The target is a DUF4936 domain-containing protein from Aquitalea.

Target sequence: MISDFALLQSLQTIEESQPMSCELYVYYKICPEQAPLLLPRLRQMQAGLSAHGVQASLLCRQDEAQQDGLHTWMEVYRQVSDARMFTRQLQQALCDCGLDQVLTARHAEWFVPVAGEERQSRRRE

Starting nanobody, numbered sequentially along the chain: QVQLVESGGGLVQAGGSLRLSCAASGATSGLLAYTWFRQAPGKEREFVAAVLVKGGRTTYLPSVKGRFTISRDNAKNTVYLQMSSLKPEDTAVYYCGGVEADPDNKYVYYEYWGQGTQVTVSS

Co-folded model of the target and the binder:
């Protein structure tokens, strides 16, 4: 479960800088036997979220299953222009796909481009 | 190639029941799971139910749990969605899906989808 405090701190940081696209990385462990039950729902959820310019992908960490039998899956969302709105959209999409009660140990981290900060003007976007 | 064909949709009164079928044909031996999704007009496609081929474990959208039952025929090429206590909000096109793993790459999955069958629940 993503901590409400950690999410709010991340969103506050994004709001204080000049508007730039940001990226959200959400990861968790998956039992490989359950993957066929989850994959169509995750892909459909991401397809719906992509309709508004957000670039979504779903990744699996290589070779992890040989070590502990679990896979790490990562949802990646790029070109997010409004992090607060996207956070609400993602939560609603999880509910619509029945994933909000299944994927309860989701870890989320927000990122912004480093290069954009080096060239950022003081003009408001 | 796997082909999925849905049938059994129709018009039904609220509180009624309907049984959807999904016939799978072609190279079906590699399928790992069957799914049902639905899409109401003006809404995003919504997960309804899924069943694993191995072990038969099922999962359901919370709003249909207890009202809908997904099952498979012993012949293993047909999946059913038994819908009961139907409500007007269950009105949608229902799509059957299948999931297959690439035999040579454990990180790659293929999805197959049918063309859908309309369910309309009148009040």

All structures and changes in binding here are computed from predicted interfaces, and none has been measured.

The first trial changes the binder's V to E at position 51 and L to E at position 52, both in CDR2. V51 grazes target L37, while L52 rests against target P36 and L37. The double mutant should bind far less avidly than the starting design, which remains the incumbent. No reliable pose emerges. Two carboxylates are probably a poor match for this nonpolar stretch of helix, though their effects cannot be separated.

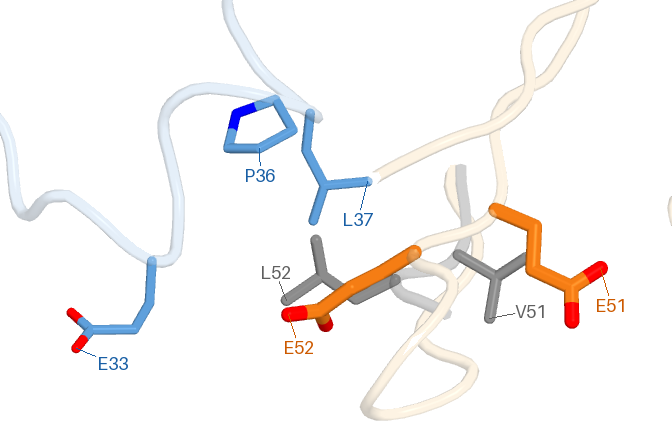
V to E at position 51 and L to E at position 52 near target E33, P36 and L37, with old side chains gray, new ones orange and target residues blue. Dashes in these pictures mark polar contacts in a single prediction; the text follows the consensus of the predictions, so the two can differ.

Next come L to R at position 52 and Y to H at position 109. L52 covers target P36 and L37, and Y109, in CDR3, lies against target L39. Probably, the pair leaves the binder holding on much less tightly, so the incumbent stays. The model cannot place the variant with confidence. Both edits put more polar groups against hydrocarbon, and either could be responsible.

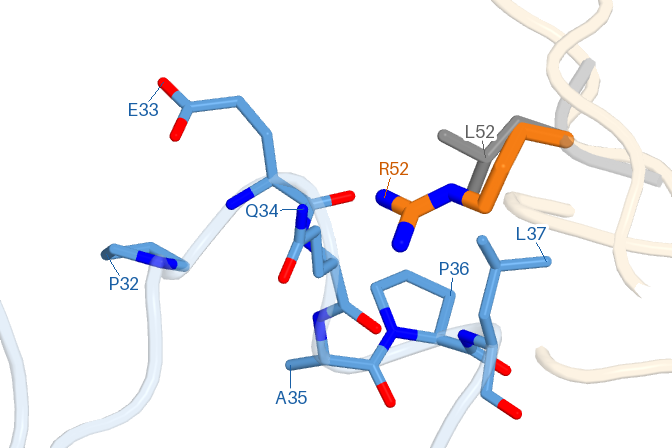
L to R at position 52, laid onto the incumbent's pose, near target E33, P36 and L37.

Trial 3 makes two CDR3 edits, A to R at position 101 and V to K at position 108. Neither original residue touches the target consistently. According to the prediction, the pair makes the binder better at holding the target, and this becomes the incumbent. R101 only brushes target P32, and K108 has no steady partner. Nearby, binder Y107 picks up target H71 and Y109 picks up target A35, while binder E46 no longer sits near the like charge of target D96. Binder F47 loses target C97, and Y107 loses a hydrogen bond to the backbone of target D63. The benefit may be indirect, through the way the loop sits, and neither edit can claim it alone.

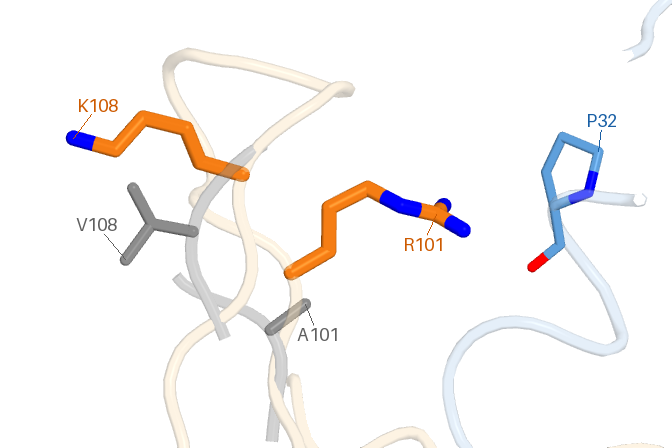
A to R at position 101 and V to K at position 108, with target P32.

Trial 4 combines L to P at position 32, in CDR1, with Y to L at position 109. L32 leans on target P36, and Y109 now spans target A35, L39 and W73. Versus the incumbent, this variant is probably much the weaker binder, and it is dropped. It has no dependable pose. Leucine may be unable to cover what the aromatic ring covers, or proline may distort CDR1.

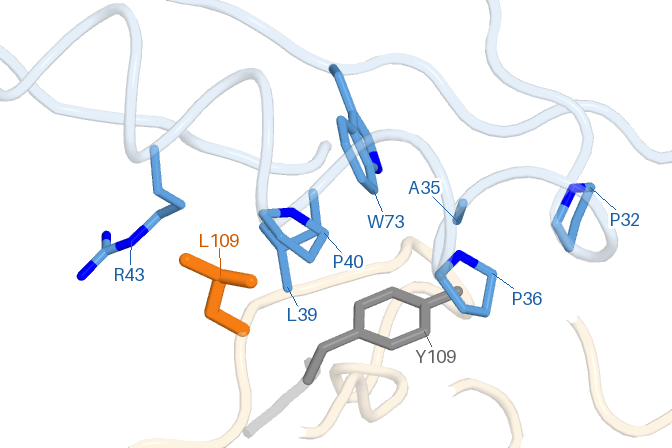
Y to L at position 109, laid onto the incumbent's pose, near target A35, L39 and W73.

Trial 5 makes a single edit, L to T at position 32, the binder residue leaning on target P36. The variant probably binds about as strongly, so leucine stays. Threonine still reaches P36, and framework residues E44 and L61 gain contacts with target G48 and C97, respectively. A large hydrophobic side chain seems unnecessary here.

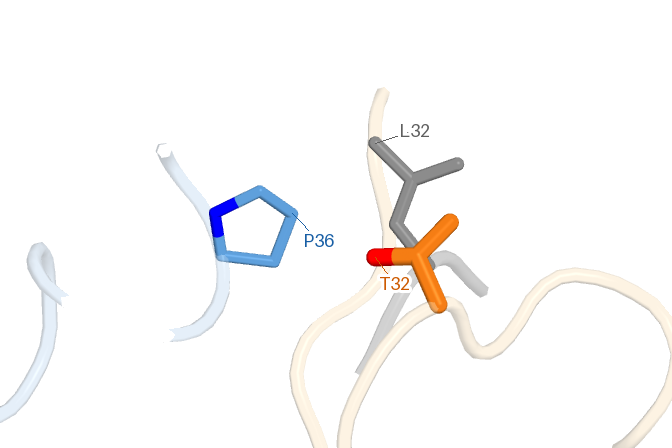
L to T at position 32, beside target P36.

Trial 6 returns to CDR2 with V to M at position 51 and R to T at position 57. V51 grazes target L37, while R57 lies against target Q34 and L37 and hydrogen-bonds to Q34. Think of the pair as a predicted upgrade to binding, and both edits join the incumbent. M51 and T57 each make only glancing contact with L37, and the arginine's hydrogen bond is gone. The contacts do not explain the gain or show which edit provides it.

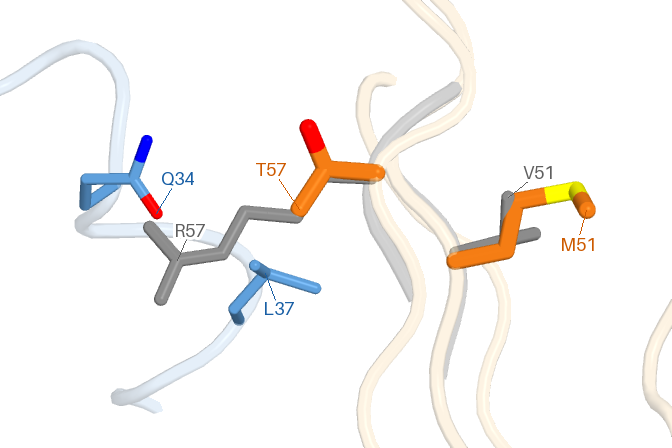
V to M at position 51 and R to T at position 57, with target Q34 and L37.

Trial 7 pairs T to H at position 57 with E to N at position 111. T57 skims target L37. E111, in CDR3, lies across target L39 and P40 and forms a salt bridge with target R43. The mutant should bind far less avidly than the incumbent and is set aside. H57 sits more fully against L37, and binder K106 finds a salt bridge with target E64, but N111 is left just grazing L39, P40 and R43. The shorter, neutral amide cannot replace glutamate's charge pairing, which is the likeliest explanation, although histidine may contribute.

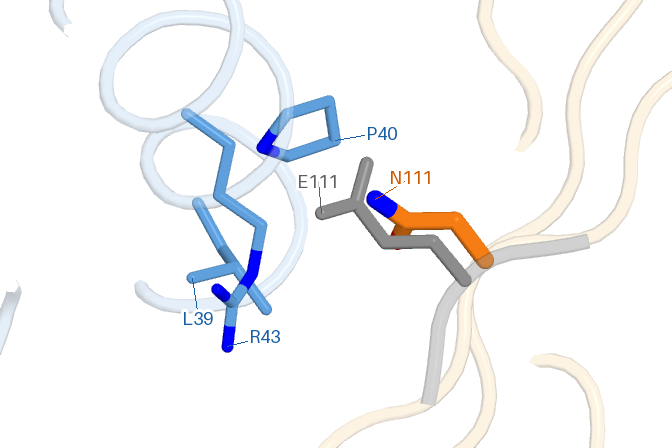
E to N at position 111, with target L39, P40 and R43.

Trial 8 changes Y to D at position 107 and Y to R at position 109. Y107 rests on target C60, Q62 and H71 and hydrogen-bonds to the Q62 backbone, while Y109 covers target A35, L39 and W73. Probably, these edits leave the binder gripping far less tightly, and the incumbent stands. No convincing complex is predicted. Replacing both rings with charged groups presumably strips CDR3 of much of its packing surface.

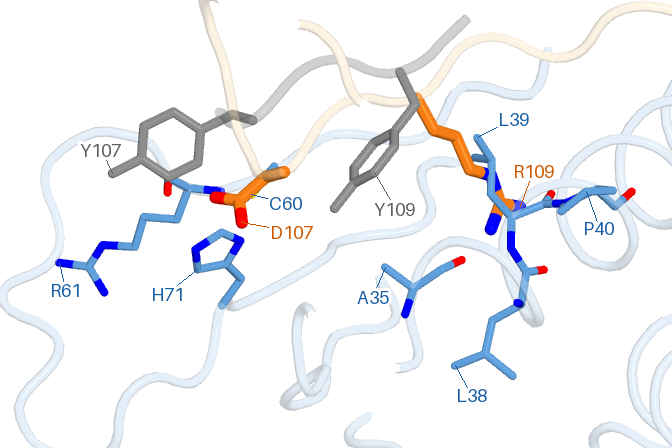
Y to D at position 107 and Y to R at position 109, laid onto the incumbent's pose, near target A35, L39, C60 and H71.

Trial 9 is L to F at position 52, where leucine sits against target P36 and L37. According to the prediction, this makes the binder much worse at holding the target, so leucine is retained. Phenylalanine keeps both contacts and even adds target E33. The contacts alone do not account for the loss, but a broad, rigid ring may fit this helix less well than a branched aliphatic chain. Being hydrophobic is apparently not enough.

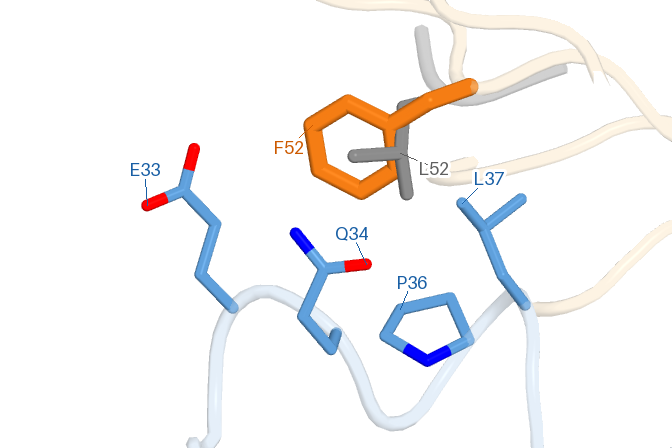
L to F at position 52, with target E33, Q34, P36 and L37.

Trial 10 is L to G at position 32, where the leucine still leans on target P36. Versus the incumbent, the variant is probably the stronger binder, and it takes over. Glycine hardly reaches P36, and contacts shift elsewhere. Binder K54 forms a salt bridge with target E33, while L52 comes off P36. Binder Y107 gives up target H71 and its bond to the Q62 backbone, and instead hydrogen-bonds to both the backbone and side chain of target D63. Since threonine made little difference, removing the side chain entirely, or freeing the backbone, may be what lets the loops settle more favorably.

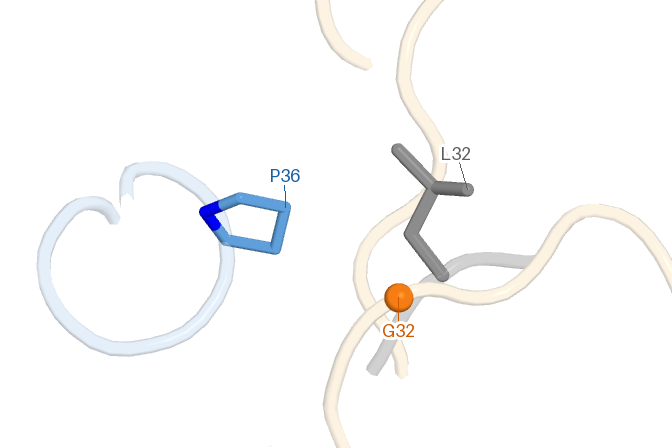
L to G at position 32, beside target P36.

Trial 11 changes A to F at position 33, a CDR1 residue whose methyl group meets target P36. The variant probably binds far less strongly and is not kept. The model finds no trustworthy pose, which suggests that a ring cannot be accommodated where alanine approaches the helix so closely.

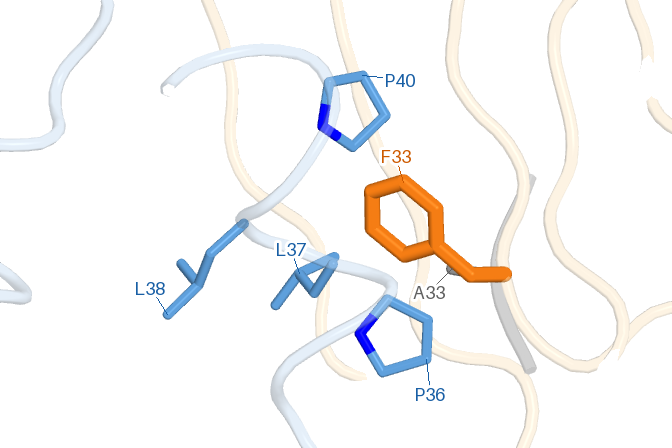
A to F at position 33, laid onto the incumbent's pose, near target P36, L37 and P40.

Trial 12 is A to Y at position 33, replacing the same methyl group against target P36. Think of it as a large predicted downgrade, which leaves alanine in place. Tyrosine does reach target P36 and L37, but the bridge from binder K54 to target E33 and the bond from binder Y107 to the side chain of target D63 disappear. Binder E111 also trades target P40 for L39. Taken with phenylalanine, this suggests that bulk at position 33 pushes the surrounding interface out of register.

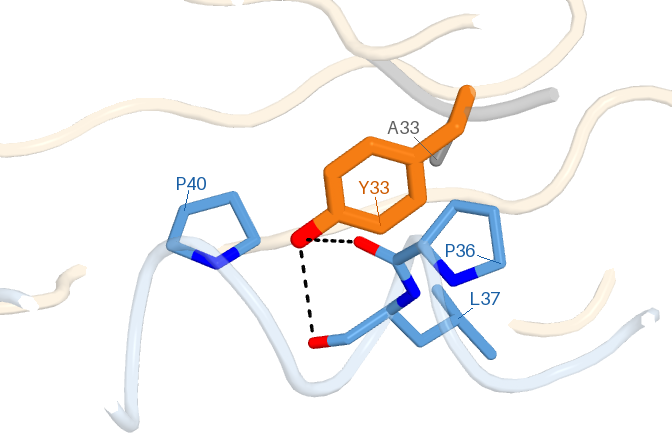
A to Y at position 33, with target P36, L37 and P40.

Trial 13 makes the CDR2 edit T to A at position 59. The threonine contacts target L37 and hydrogen-bonds to target R41. The mutant should bind much as the incumbent does, and threonine stays. Alanine only grazes R41, binder T57 closes in on L37, and binder Y107 loses its bond to the side chain of target D63. Neither lost hydrogen bond appears essential, and T57 may make up for the missing packing.

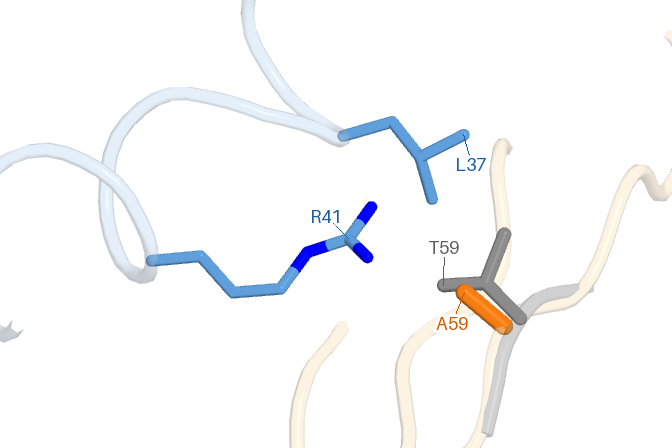
T to A at position 59, with target L37 and R41.

Trial 14 combines Y to F at position 107 with Y to N at position 109. Y107 lies on target C60 and Q62 and hydrogen-bonds to target D63, while Y109 covers target A35, P36, L39 and W73. Probably, the pair leaves the binder attached much less tightly, and it is discarded. No pose is well supported. Phenylalanine removes only a hydroxyl, whereas asparagine removes a whole ring from a nonpolar patch, so position 109 is the more plausible cause, though it is not isolated.

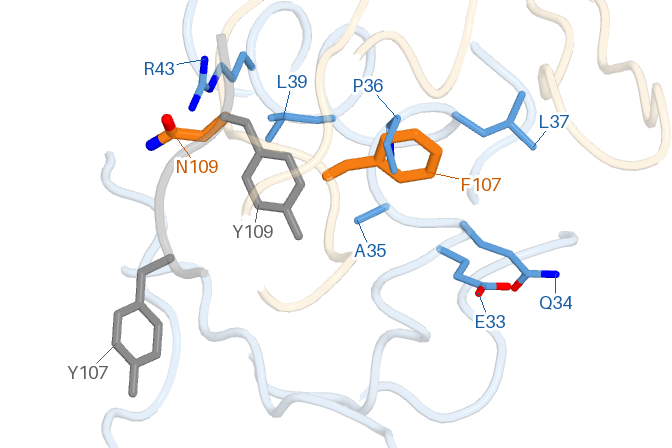
Y to F at position 107 and Y to N at position 109, laid onto the incumbent's pose, near target A35, P36 and L39.

Trial 15 changes K to R at position 54, in CDR2, and Y to L at position 107. K54 pairs with target E33, and Y107 engages target C60, Q62 and D63. According to the prediction, the edits make the binder far worse at holding the target, so the incumbent is unchanged. The placement becomes uncertain. Arginine preserves the positive charge, while leucine offers neither a flat ring nor a hydroxyl, which casts suspicion on position 107.

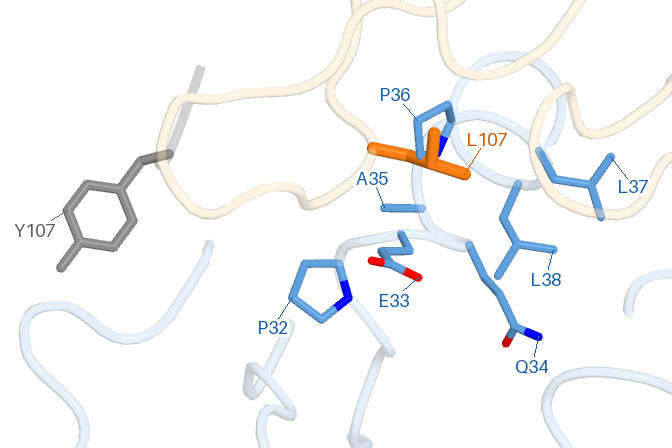
Y to L at position 107, laid onto the incumbent's pose, with target residues P32 through L38.

Trial 16 pairs T to I at position 59 with Y to D at position 107. T59 touches target L37 and R41, and Y107 holds target C60, Q62 and D63. Versus the incumbent, this is probably the weaker binder, and it is not carried forward. The pose shifts. I59 reaches target L37, R41, G98, Q101 and V102, but D107 has no stable partner. Binder T35 and F37 both leave target P40, and F37 also leaves target Q44. Fresh contacts, including binder P62 on target D96, apparently fail to compensate for losing the tyrosine and the central packing.

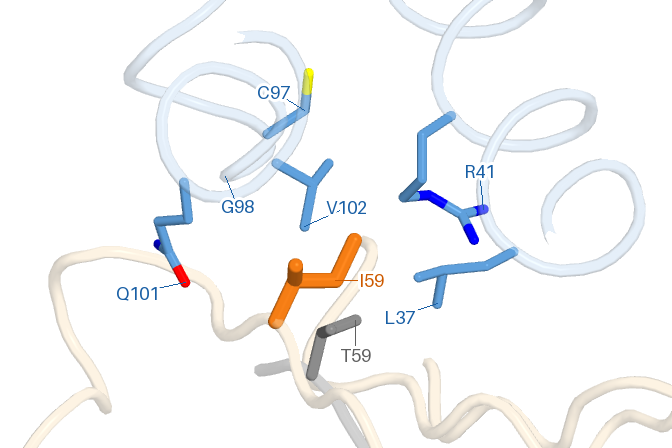
T to I at position 59, with target L37, R41, G98, Q101 and V102.

Trial 17 makes G to K at position 32 and Y to A at position 109. G32 scarcely meets target P36, while Y109 spreads over target A35, P36, L39 and W73. The variant probably binds much less strongly, and the incumbent holds. There is no credible pose. Alanine would leave the nonpolar patch largely uncovered, and lysine may also undo the benefit of glycine.

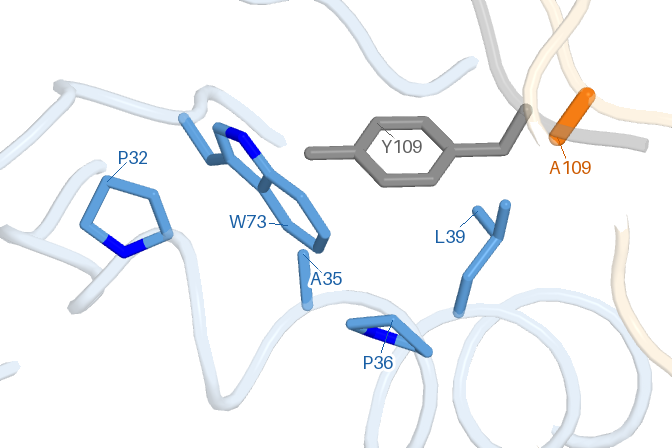
Y to A at position 109, with target A35, P36, L39 and W73.

Trial 18 is K to R at position 54 on its own, replacing the lysine that pairs with target E33. Think of it as a roughly neutral edit for predicted binding, so lysine stays. Arginine makes no lasting target contact, which suggests that the salt bridge is dispensable. It also points to the loss of Y107 as the main problem in trial 15.

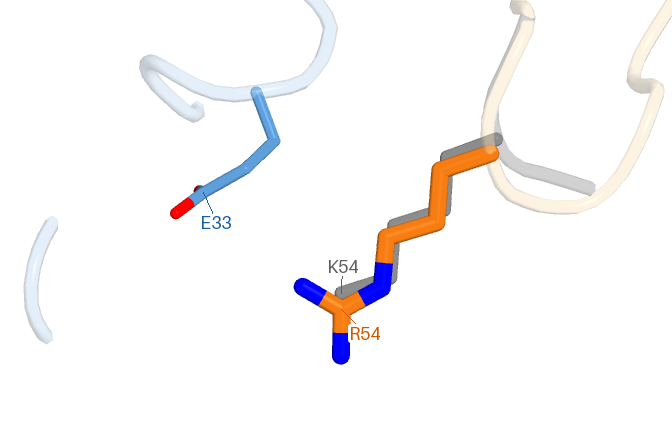
K to R at position 54, with target E33.

The best design overall is the one from trial 10. It carries L to G at position 32, V to M at 51, R to T at 57, A to R at 101 and V to K at 108. It is predicted to bind far better than the starting nanobody, and its interface is modelled with confidence.

Final sequence: QVQLVESGGGLVQAGGSLRLSCAASGATSGLGAYTWFRQAPGKEREFVAAMLVKGGTTTYLPSVKGRFTISRDNAKNTVYLQMSSLKPEDTAVYYCGGVERDPDNKYKYYEYWGQGTQVTVSS

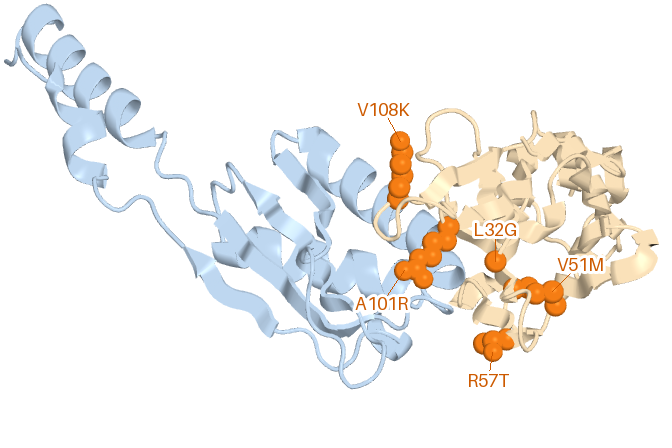
The final complex, with the target pale blue, the binder pale orange and side chains that differ from the start shown as orange spheres.

The predictions favor a binder that fits closely around the target's helical surface from P36 to Q44. Binder A33, T35, V99 and W113 surround target P36 and P40, while framework F37, R45 and F47 carry the interface on to target R41, Q44 and C97, although of these only A33 was varied. Position 33 should stay small, and position 52 prefers leucine against target L37 over the bulkier phenylalanine. Glycine is the favored residue among those tried at position 32.

In CDR3, the predictions favor tyrosine at 109 over target A35, P36, L39 and W73, tyrosine at 107 against target C60, Q62 and D63, and glutamate at 111 opposite target R43. Every replacement at these positions comes with weaker predicted binding, though always alongside a second edit. Positions 54 and 59 look more forgiving, and the retained edits all lie at positions that end up with little or no direct contact. The things to avoid are aromatic bulk at 33 and 52, charged groups against the target's nonpolar patches, and the loss of either of those CDR3 tyrosines.